Q: The target is 2,4-dihydroxyhept-2-ene-1,7-dioic acid aldolase from Gammaproteobacteria. Target sequence: MFQAQTTVQAQKADKYIKTLAKHFSKKVTVENNEGVSKIIFSMGTCKMTLNNDTISLHCESSHQDGLEVVKDIISSHLIMLKELRSISIEWQDEMLIKD
The starting binder is an antibody Fv, numbered sequentially along each chain, with H: for heavy and L: for light. Starting sequences: VH: EVQLVESGAEVKKPGSSVKVSCKASGGDFDDAFVSWVRQAPGQGLEWMGGIFLSDGDANYAQKFQGRVTITADRSTSTVYMELSGLRSEDTAVYYCARKNFWDPDQGNPLWGRGTLVTVSS VL: QSVLTQPPSASGTPGQRVTISCSGSSSSIGRYVMYWYQQLPGTAPKLLIYRNFFRASGVPDRFSGSKSGTSASLAISGLRSEDEADYYCATKDPNSIEWVFGGGTKLTVL

This is the structural model for those sequences.
């Protein structure tokens, strides 16, 4: 299992998670649970977690190529939100050896 | 279904400005990013800038900063690109291209047919 | 400054497989996704491949893309005379909206 994670800070983090979850839900399955939204793509998943004014992003895929696609989808959608356009997203990539 | 209709060809004098329009139709106007890309005769593709339709925020390539202005009119679903201080090297076909951010596959961005702008004395 | 380098030309005969390369000058391009466009004479560019290897809608499966590190390739199998066109790679930094195009490759079908 390949994974990547990052965090972003925003004053309107709770609004932004809801906005992103709503946008993604038009095309893909989104599971919402009290400050957590899990977006399910064909090549992997991304979990968005709200903690005060911080959004934690955790992407997973069974393939490295799928992980890069999920990361690009998420990053390209974050810039739809003006406050997040100036933030440089730095992913920390990691391979989980065990399931 | 989304379609892009661009304004017609223009002939301009050096030092003047041109404003090219790109009319988009479709239900997801606010969820799009529209780019302007130009191509001089016999040359490659060059990204000039783009605009987020949700909030009207425009961004420009460094080469064009200060000369290009991109705007959108929600009432007419039209995006405009204005290029000032025209020179002969600005002679090119100007394309608008619309990207739908909602398709996780990033489906088929739509390109206009292009608008030829000729700068000559 | 990011630069995408393509060979200026490529050629093949009908039925052959042709590969067009695209390489980035910046090490950070290794983490970006690559797009490929076809441009027939007198027409707007048409997206062929997005995010390294996905085919755009309506693109035949004889077109394929791949990427390894800062290098990407477009492959055309079963080459046809109508494939004679200019081909551009393109990318963007996921933290930016600025697109970068390669210089283009003119494909001639002999």
């Amino acid at each position: 299992m390949f994974q990547a994670q990052t965090t972003v800070q925003a004053q309107k983090a709770d609004k932004y998670i809801k906005t992103l979850a709503k946008h993604f839900s038009k095309k893909v399955t989104v599971e919402n649970n009290e400050g957590v939204s899990k977006i399910i793509f064909s090549m992997g998943t991304c979990k968005m977690t709200l903690n005060n004014d911080t959004i934690s992003l955790h992407c997973e895929s069974s393939h490295q190529d799928g992980l890069e696609v999920v990361k690009d989808i998420i990053s390209s959608h974050l810039i739809m939100l003006k406050e997040l356009r100036s933030i440089s997203i730095e992913w920390q990539d990691e391979m989980l050896i065990k399931d | 279904e989304v379609q892009l209709v661009e304004s017609g060809a223009e002939v301009k004098k050096p030092g003047s400005s041109v404003k090219v329009s790109c009319k988009a139709s479709g239900g997801d106007f606010d969820d799009a990013f529209v780019s302007w890309v130009r191509q001089a005769p016999g040359q490659g593709l060059e990204w000039m800038g783009g605009i987020f339709l949700s909030d009207g925020d425009a961004n420009y390539a460094q080469k064009f900063q200060g000369r290009v202005t991109i705007t959108a009119d929600r009432s007419t679903s039209t995006v405009y690109m204005e290029l000032s201080g025209l020179r002969s090297e600005d002679t090119a076909v100007y394309y608008c291209a619309r990207k739908n951010f909602w398709d996780p596959d990033q489906g088929n961005p739509l390109w206009g047919r292009g608008t030829l702008v000729t700068v000559s004395s | 400054q990011s630069v995408l380098t393509q060979p200026p030309s490529a050629s093949g005969t009908p039925g052959q497989r042709v590969t067009i390369s695209c390489s980035g000058s910046s090490s950070s391009i290794g983490r970006y996704v690559m797009y490929w466009y076809q441009q027939l004479p007198g027409t707007a560019p048409k997206l062929l491949i997005y995010r390294n290897f996905f085919r755009a809608s309506g693109v035949p499966d004889r077109f394929s893309g791949s990427k390894s590190g800062t290098s990407a390739s477009l492959a055309i199998s079963g080459l046809r005379s109508e494939d004679e066109a200019d081909y551009y790679c393109a990318t963007k930094d996921p933290n930016s909206i600025e697109w970068v195009f390669g210089g283009g490759t003119k494909l001639t079908v002999l």
All structures and binding effects discussed here are computed; none has been measured. Which direction does predicted binding move with three mutations to the starting design: H: aspartate 55 to leucine (heavy CDR2), H: proline 104 to phenylalanine (heavy CDR3) and L: serine 96 to methionine (light CDR3)?

A: Sharply downward, so the starting design remains the working design. In it, H:Asp55 forms a salt bridge with target Arg85, H:Pro104 rests against target Lys27, and L:Ser96 only grazes target Ile79. The variant's model is too uncertain to read new contacts from. Leucine has no charge to offer Arg85, which probably hurts, but the three mutations can't be separated.

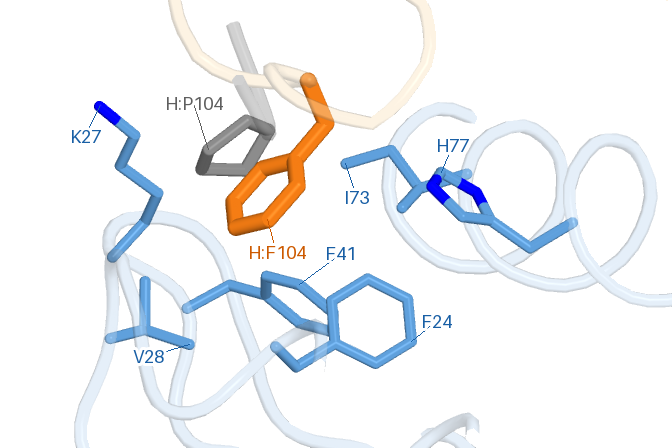
H: proline 104 to phenylalanine, with the old side chain in gray, the new one in orange and target residues, including Lys27, Phe41 and Ile73, in blue. Here and below, any dashes link polar atoms that lie close in one sampled model; only those that persist from model to model count as bonds in the text.

Q: My supervisor asked me to check this one: is the variant with H: asparagine 100 to tyrosine, H: aspartate 103 to glutamate (both heavy CDR3) and L: proline 94 to tyrosine (light CDR3) predicted to be a better binder than the working design?

A: Yes, it's the better binder by prediction, and all three mutations carry forward. The contacts don't explain why. H:Tyr100 gains only a slight touch on target Lys27, H:Glu103 loses the one its aspartate had, and L:Tyr94 has no steady partner in this model. The whole pose shifts: H:Trp102 now meets target Phe24 and H:Pro104 meets Val69, while L:Val33 loses Asp72.

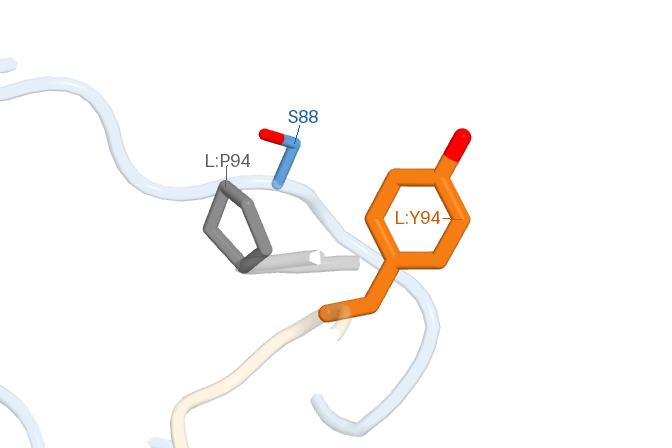
L: proline 94 to tyrosine, with the old binder laid onto the new pose and target Ser88 shown.

Q: In which direction do these four push predicted binding: H: proline 104 to isoleucine, H: glutamine 106 to glutamate, L: arginine 31 to serine and L: tyrosine 32 to alanine, the last two in light CDR1?

A: Upward, and all four are kept. H:Pro104 touched only target Val69; H:Ile104 reaches Phe24, Lys27, Phe41 and Ile73. A greasy side chain among largely greasy neighbors is a plausible source of the gain. The other three positions have no steady contacts afterwards. The pose also moves, bringing H:Asp55 and H:Asp57 against target Lys82, so the credit stays shared.

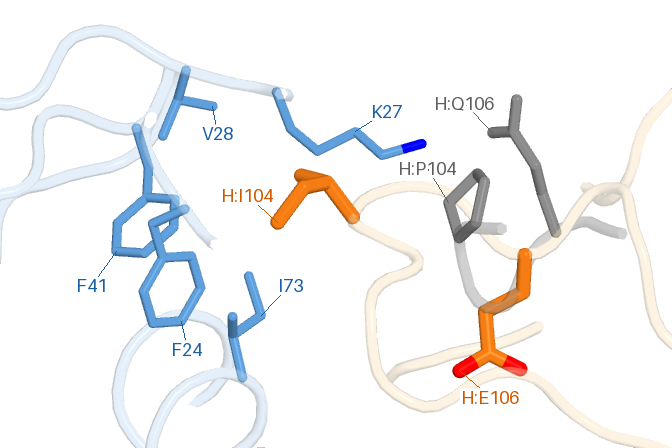
H: proline 104 to isoleucine and H: glutamine 106 to glutamate, with the old binder laid onto the new pose, near target Phe24, Lys27, Phe41 and Ile73.

Q: Judge the variant with H: phenylalanine 52 to tryptophan, H: aspartate 55 to glutamate and H: phenylalanine 101 to methionine: does predicted binding to the target drop?

A: No, it holds about steady, and the working design stays in place. H:Trp52 keeps the contacts of H:Phe52 with target Ile79 and Arg85. H:Glu55 keeps the Arg85 salt bridge and the Lys82 contact. H:Met101 holds Met80 but loses Ile79 and the backbone hydrogen bond to His77. These swaps largely preserve ring and charge, which fits the flat result.

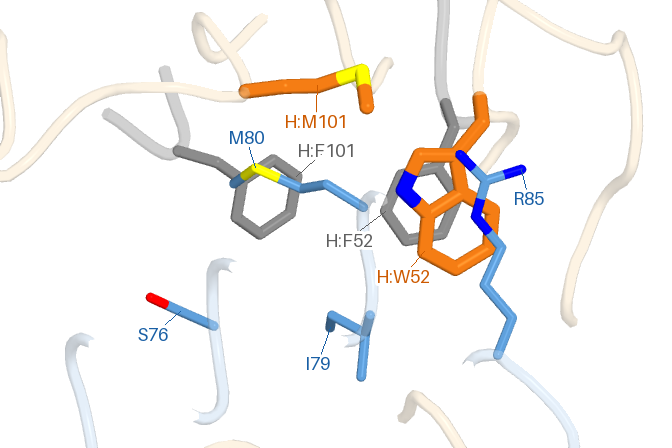
H: phenylalanine 52 to tryptophan and H: phenylalanine 101 to methionine, near target Ser76, Ile79, Met80 and Arg85.

Q: Is the binder predicted to be worse than the working design after H: aspartate 55 to valine, L: phenylalanine 53 to histidine and L: phenylalanine 54 to methionine, the latter two in light CDR2?

A: Yes, it binds far worse by prediction, and none of the mutations is kept. H:Val55 gives up the Arg85 salt bridge and sits by target Thr19 and Leu81 instead. L:Phe53 and L:Phe54 had covered Asp65 and Val69; their replacements hold nothing steadily. The pose shifts, and H:Phe52 loses Ile79 and Arg85. Losing the negative charge beside Arg85 is a likely contributor, though not an isolated one.

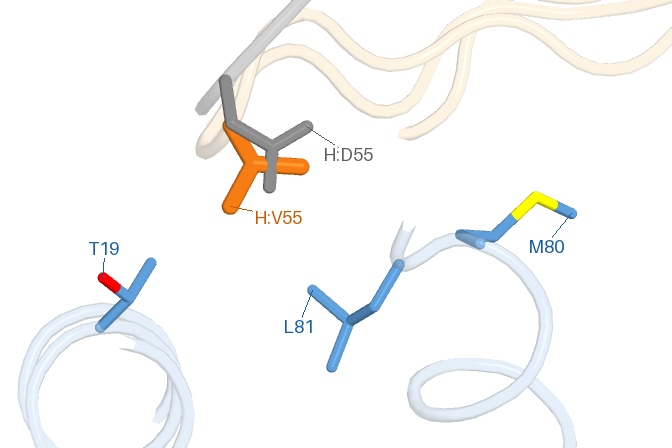
H: aspartate 55 to valine, with the old binder laid onto the new pose, near target Thr19, Met80 and Leu81.

Q: I would like to know how the variant with H: phenylalanine 52 to valine, H: aspartate 55 to glutamine and H: phenylalanine 101 to tyrosine compares with the working design in predicted affinity.

A: It falls far short, so the working design is unchanged. H:Val52 trades target Ile79 and Arg85 for Met80. H:Gln55 loses the Arg85 salt bridge and moves to Leu81. H:Tyr101 keeps its backbone hydrogen bond to His77 but loses Ile79 and Met80. Glutamine is polar but uncharged, so it can't replace aspartate's salt bridge; that may be part of the loss.

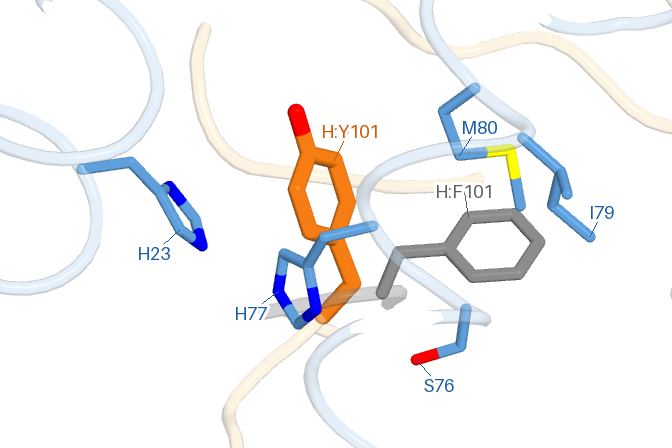
H: phenylalanine 101 to tyrosine, near target His23, Ser76, His77, Ile79 and Met80.

Q: Which direction does predicted binding move with H: aspartate 55 to tryptophan, L: phenylalanine 53 to tyrosine, L: tyrosine 94 to leucine and L: asparagine 95 to tyrosine?

A: Steeply downward, and all four are dropped. In the working design's present pose, L:Tyr94 hydrogen-bonds to target Asp72 and lies against Ser75, Ser76 and Ile79, while L:Asn95 hydrogen-bonds to Ser88 and to the backbone of Ile89. Both replacements lose all of that. H:Trp55 also loses the Arg85 salt bridge, while L:Tyr53 keeps its Asp65 contact. Leucine can't hydrogen-bond through its side chain, which may explain some of the drop.

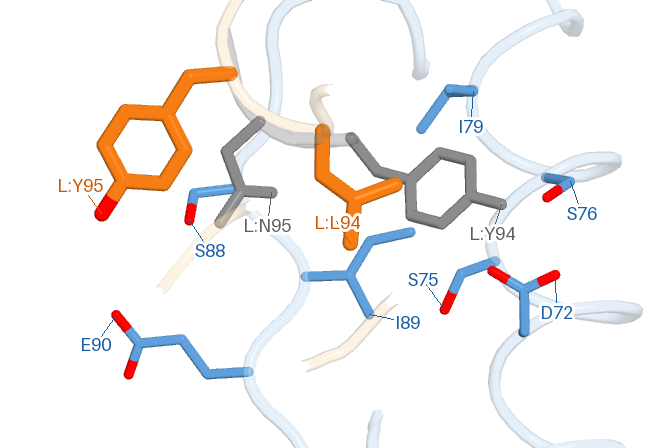
L: tyrosine 94 to leucine and L: asparagine 95 to tyrosine, near target Asp72, Ser76, Ile79, Ser88 and Ile89.

Q: Is the variant with H: phenylalanine 101 to tyrosine, H: isoleucine 104 to valine and L: lysine 92 to glycine (light CDR3) predicted to be a better binder than the working design?

A: No, they're about on par, and the working design stays. H:Tyr101 keeps target Met80 and the backbone hydrogen bond to His77. H:Val104 keeps Phe24, Lys27 and Phe41, losing only Ile73. L:Gly92 loses the salt bridge that L:Lys92 made with Asp72. Valine is nearly as greasy as isoleucine, so little change there is reasonable, and the lysine's salt bridge looks dispensable in this combination.

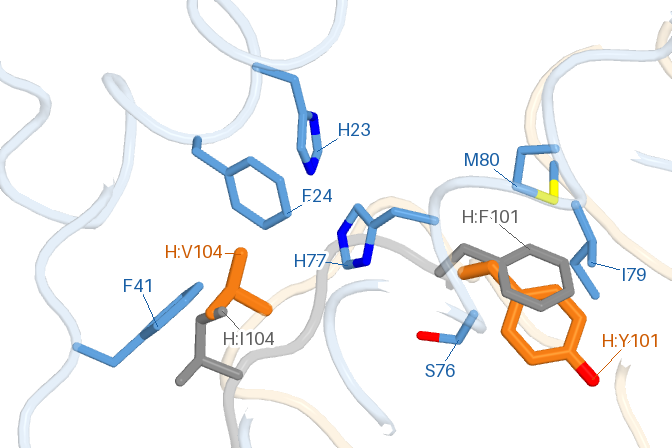
H: isoleucine 104 to valine and H: phenylalanine 101 to tyrosine, near target Phe24, Phe41, His77 and Met80.

Q: In which direction do H: aspartate 57 to glutamate, H: phenylalanine 101 to threonine and L: arginine 51 to glutamate push predicted binding?

A: Strongly downward; nothing is carried forward. L:Arg51 forms a salt bridge with target Asp72 and touches Ile73, and H:Asp57 pairs with Arg85 beside Lys82. The variant's interface can't be modelled reliably, so its new contacts are unknown. Glutamate at L:51 would put a negative charge where the partner is already negative, a likely source of trouble.

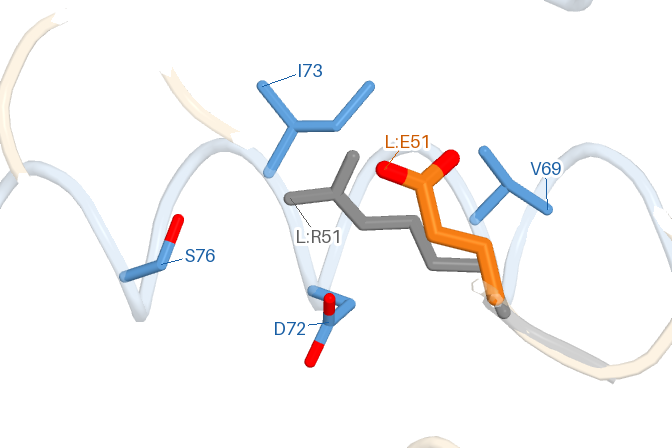
L: arginine 51 to glutamate, with the variant laid onto the earlier design's pose, near target Val69, Asp72, Ile73 and Ser76.

Q: Judge the variant with H: aspartate 31 to tryptophan (heavy CDR1), H: aspartate 55 to serine, H: aspartate 57 to glycine and L: asparagine 52 to leucine: does predicted binding drop?

A: Yes, it drops a long way, and the working design stands. H:Trp31 does gain target Thr19 and Met80. But H:Ser55 and H:Gly57 both lose their salt bridges to Arg85 and their contacts with Lys82, and L:Leu52 loses a faint touch on Glu68. Removing two negative charges facing two positive residues plausibly outweighs the new tryptophan contacts.

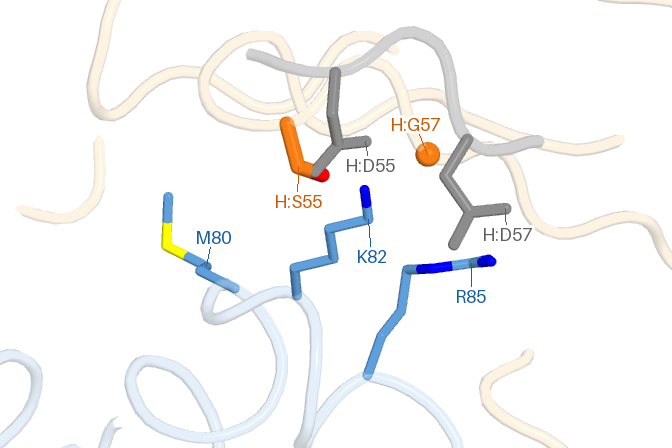
H: aspartate 55 to serine and H: aspartate 57 to glycine, near target Met80, Lys82 and Arg85.

Q: Is the binder predicted to be worse than the working design after H: aspartate 55 to serine, L: serine 31 to histidine and L: isoleucine 97 to leucine?

A: Yes, it binds worse by prediction, and the mutations are discarded. H:Ser55 keeps a hydrogen bond to target Arg85 but not the salt bridge or the Lys82 contact. L:His31 finds only glancing contacts, and L:Leu97 stays on Ile79 as isoleucine did. An uncharged serine is probably a weaker partner for arginine than aspartate is.

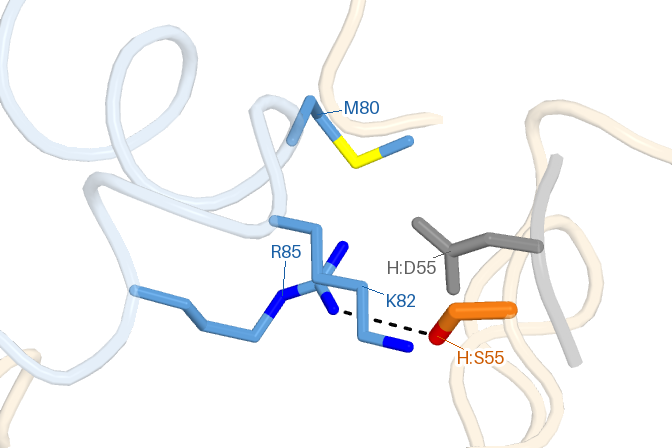
H: aspartate 55 to serine, near target Met80, Lys82 and Arg85.

Q: How does the variant with H: aspartate 55 to glutamine, L: phenylalanine 53 to tyrosine and L: tyrosine 94 to histidine compare with the working design in predicted affinity?

A: It falls far short, and the working design is kept. H:Gln55 merely brushes target Lys82 and Arg85, with no salt bridge. L:Tyr53 has only light contacts around Asp65. L:His94 loses the Asp72 hydrogen bond and the contacts with Ser75, Ser76 and Ile79. Histidine's smaller ring may not replace tyrosine's coverage, but the blame is shared.

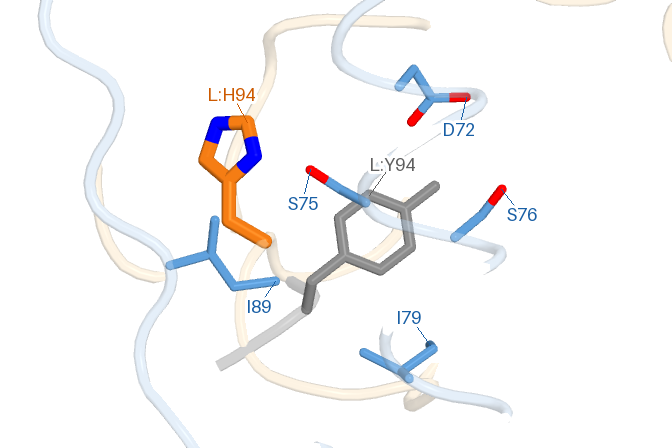
L: tyrosine 94 to histidine, near target Asp72, Ser75, Ser76, Ile79 and Ile89.

Q: Which direction does predicted binding move with H: phenylalanine 52 to histidine, H: aspartate 57 to asparagine and L: arginine 51 to serine?

A: Far downward, so nothing changes in the working design. The mutations remove H:Phe52's greasy ring from beside target Ile79 and Arg85, H:Asp57's charge from beside Arg85, and L:Arg51's charge from beside Asp72. The new contacts can't be read with confidence. Losing charge at two salt bridges is a reasonable suspect.

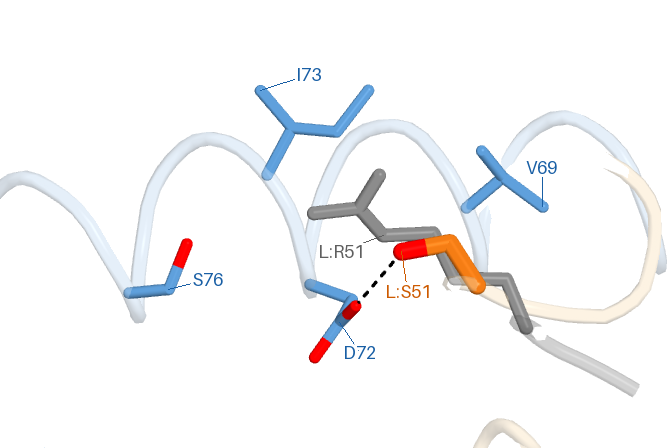
L: arginine 51 to serine, near target Val69, Asp72, Ile73 and Ser76.

Q: Is the variant with H: aspartate 55 to glutamate, H: tryptophan 102 to serine, L: valine 33 to asparagine and L: asparagine 95 to glutamine predicted to be a better binder than the working design?

A: No, it's a much poorer binder by prediction, and none of the four is kept. H:Trp102 covers target His23, His77 and Met80, L:Val33 touches Asp72, and L:Asn95 bonds to Ser88 and the Ile89 backbone. The variant's own contacts are unclear. Glutamate at H:55 was tolerated earlier, so the trouble may lie elsewhere; serine is far too small to cover what tryptophan does.

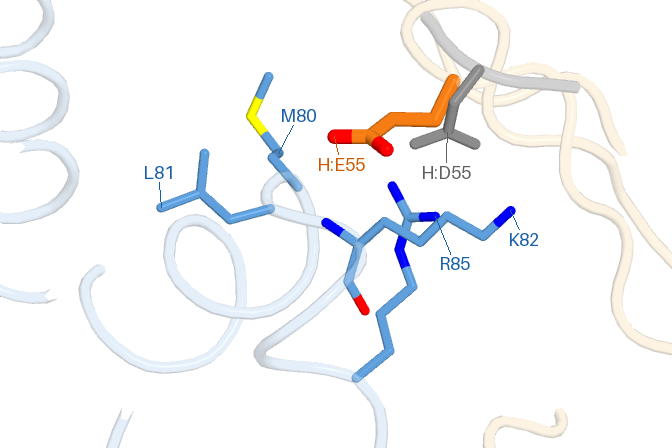
H: aspartate 55 to glutamate, with the variant laid onto the earlier design's pose, near target Met80, Leu81, Lys82 and Arg85.

Q: In which direction do H: aspartate 30 to serine, H: phenylalanine 52 to tyrosine, H: aspartate 55 to serine and L: valine 33 to asparagine push predicted binding?

A: Markedly downward, and the working design holds. H:Asp30 had no steady contact to lose, but H:Phe52 met target Ile79 and Arg85, H:Asp55 paired with Arg85, and L:Val33 touched Asp72. No trustworthy new contacts emerge. Serine at H:55 again removes the charge facing Arg85, a probable contributor, while tyrosine's own effect at H:52 stays unresolved.

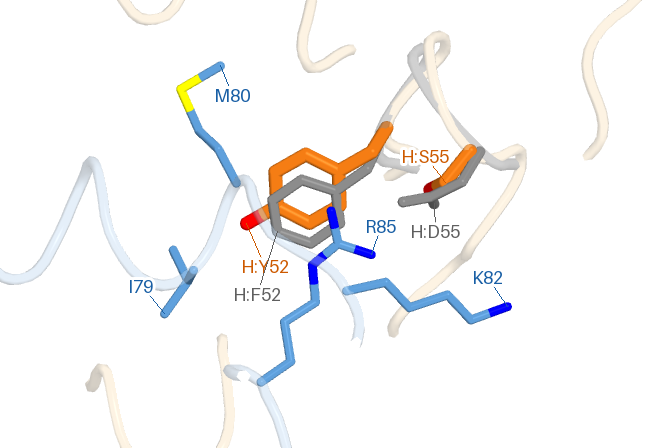
H: phenylalanine 52 to tyrosine and H: aspartate 55 to serine, with the variant laid onto the earlier design's pose, near target Ile79, Met80, Lys82 and Arg85.

Q: Judge the variant with L: glycine 30 to alanine, L: methionine 34 to valine (both light CDR1) and L: lysine 92 to phenylalanine: does predicted binding drop?

A: No, it climbs, and all three mutations join the working design. L:Phe92 gives up the salt bridge with target Asp72 and settles against Ile79. L:Ala30 lightly touches Glu68, and L:Val34 has no steady contact. L:Phe53 and L:Phe54 also gain Met43. A greasy ring suits Ile79, which may account for part of the improvement.

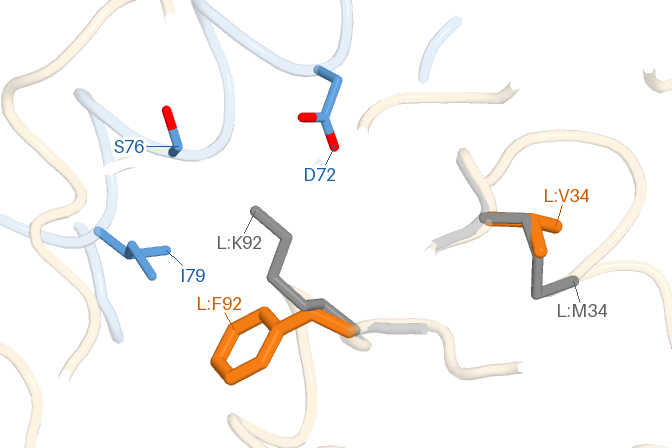
L: lysine 92 to phenylalanine and L: methionine 34 to valine, near target Asp72, Ser76 and Ile79.

Q: Which design finishes ahead, and what does this target want from a binder?

A: That last variant is the overall best, predicted to bind far better than the starting design. Final sequences: VH: EVQLVESGAEVKKPGSSVKVSCKASGGDFDDAFVSWVRQAPGQGLEWMGGIFLSDGDANYAQKFQGRVTITADRSTSTVYMELSGLRSEDTAVYYCARKYFWEIDEGNPLWGRGTLVTVSS VL: QSVLTQPPSASGTPGQRVTISCSGSSSSIASAVVYWYQQLPGTAPKLLIYRNFFRASGVPDRFSGSKSGTSASLAISGLRSEDEADYYCATFDYNSIEWVFGGGTKLTVL

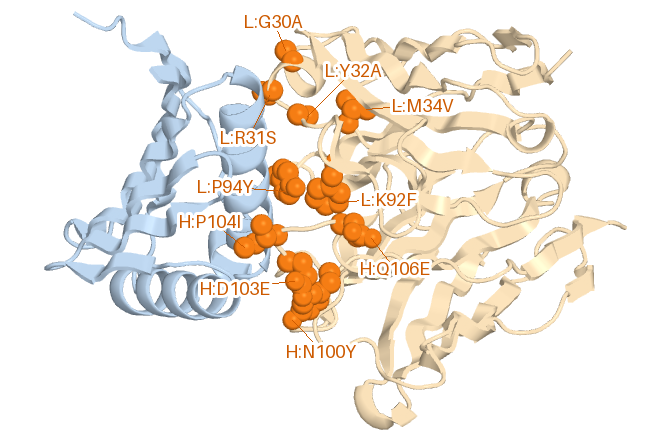
The whole final complex, with the target in pale blue, the binder in pale orange and side chains that differ from the start as orange spheres.

The predictions favor matching charge on two sides of the site. Target Arg85 and Lys82 want negative side chains from heavy CDR2. Keep H:Asp55, where glutamate was level in one combination but every uncharged replacement came in a losing one. Keep H:Asp57 too, though its changes were never tested alone. Across the site, target Asp72 favors the positive L:Arg51; serine and glutamate there both appeared in steep losses.

Between these sides, the target favors greasy and aromatic cover. H:Phe52 sits by Ile79, Met80 and Arg85, and tryptophan serves about as well, while valine, histidine and tyrosine came only in losing sets. H:Trp102 covers His23, His77 and Met80. H:104 suits isoleucine or valine better than proline or phenylalanine, as far as grouped mutations can show. H:101 is more forgiving: methionine and tyrosine both appeared in level variants.

On the light chain, L:Phe53 and L:Phe54 cover Met43 and Val69, and L:Phe92 meets Ile79. L:Tyr94 combines a hydrogen bond to Asp72 with broad contact, and L:Asn95 reaches Ser88 and the Ile89 backbone; replacements at both positions came only in losing sets. Above all, avoid stripping the charge from H:55, H:57 or L:51, or shrinking H:Trp102. Since mutations always came in groups, these remain well-supported leanings, not proofs.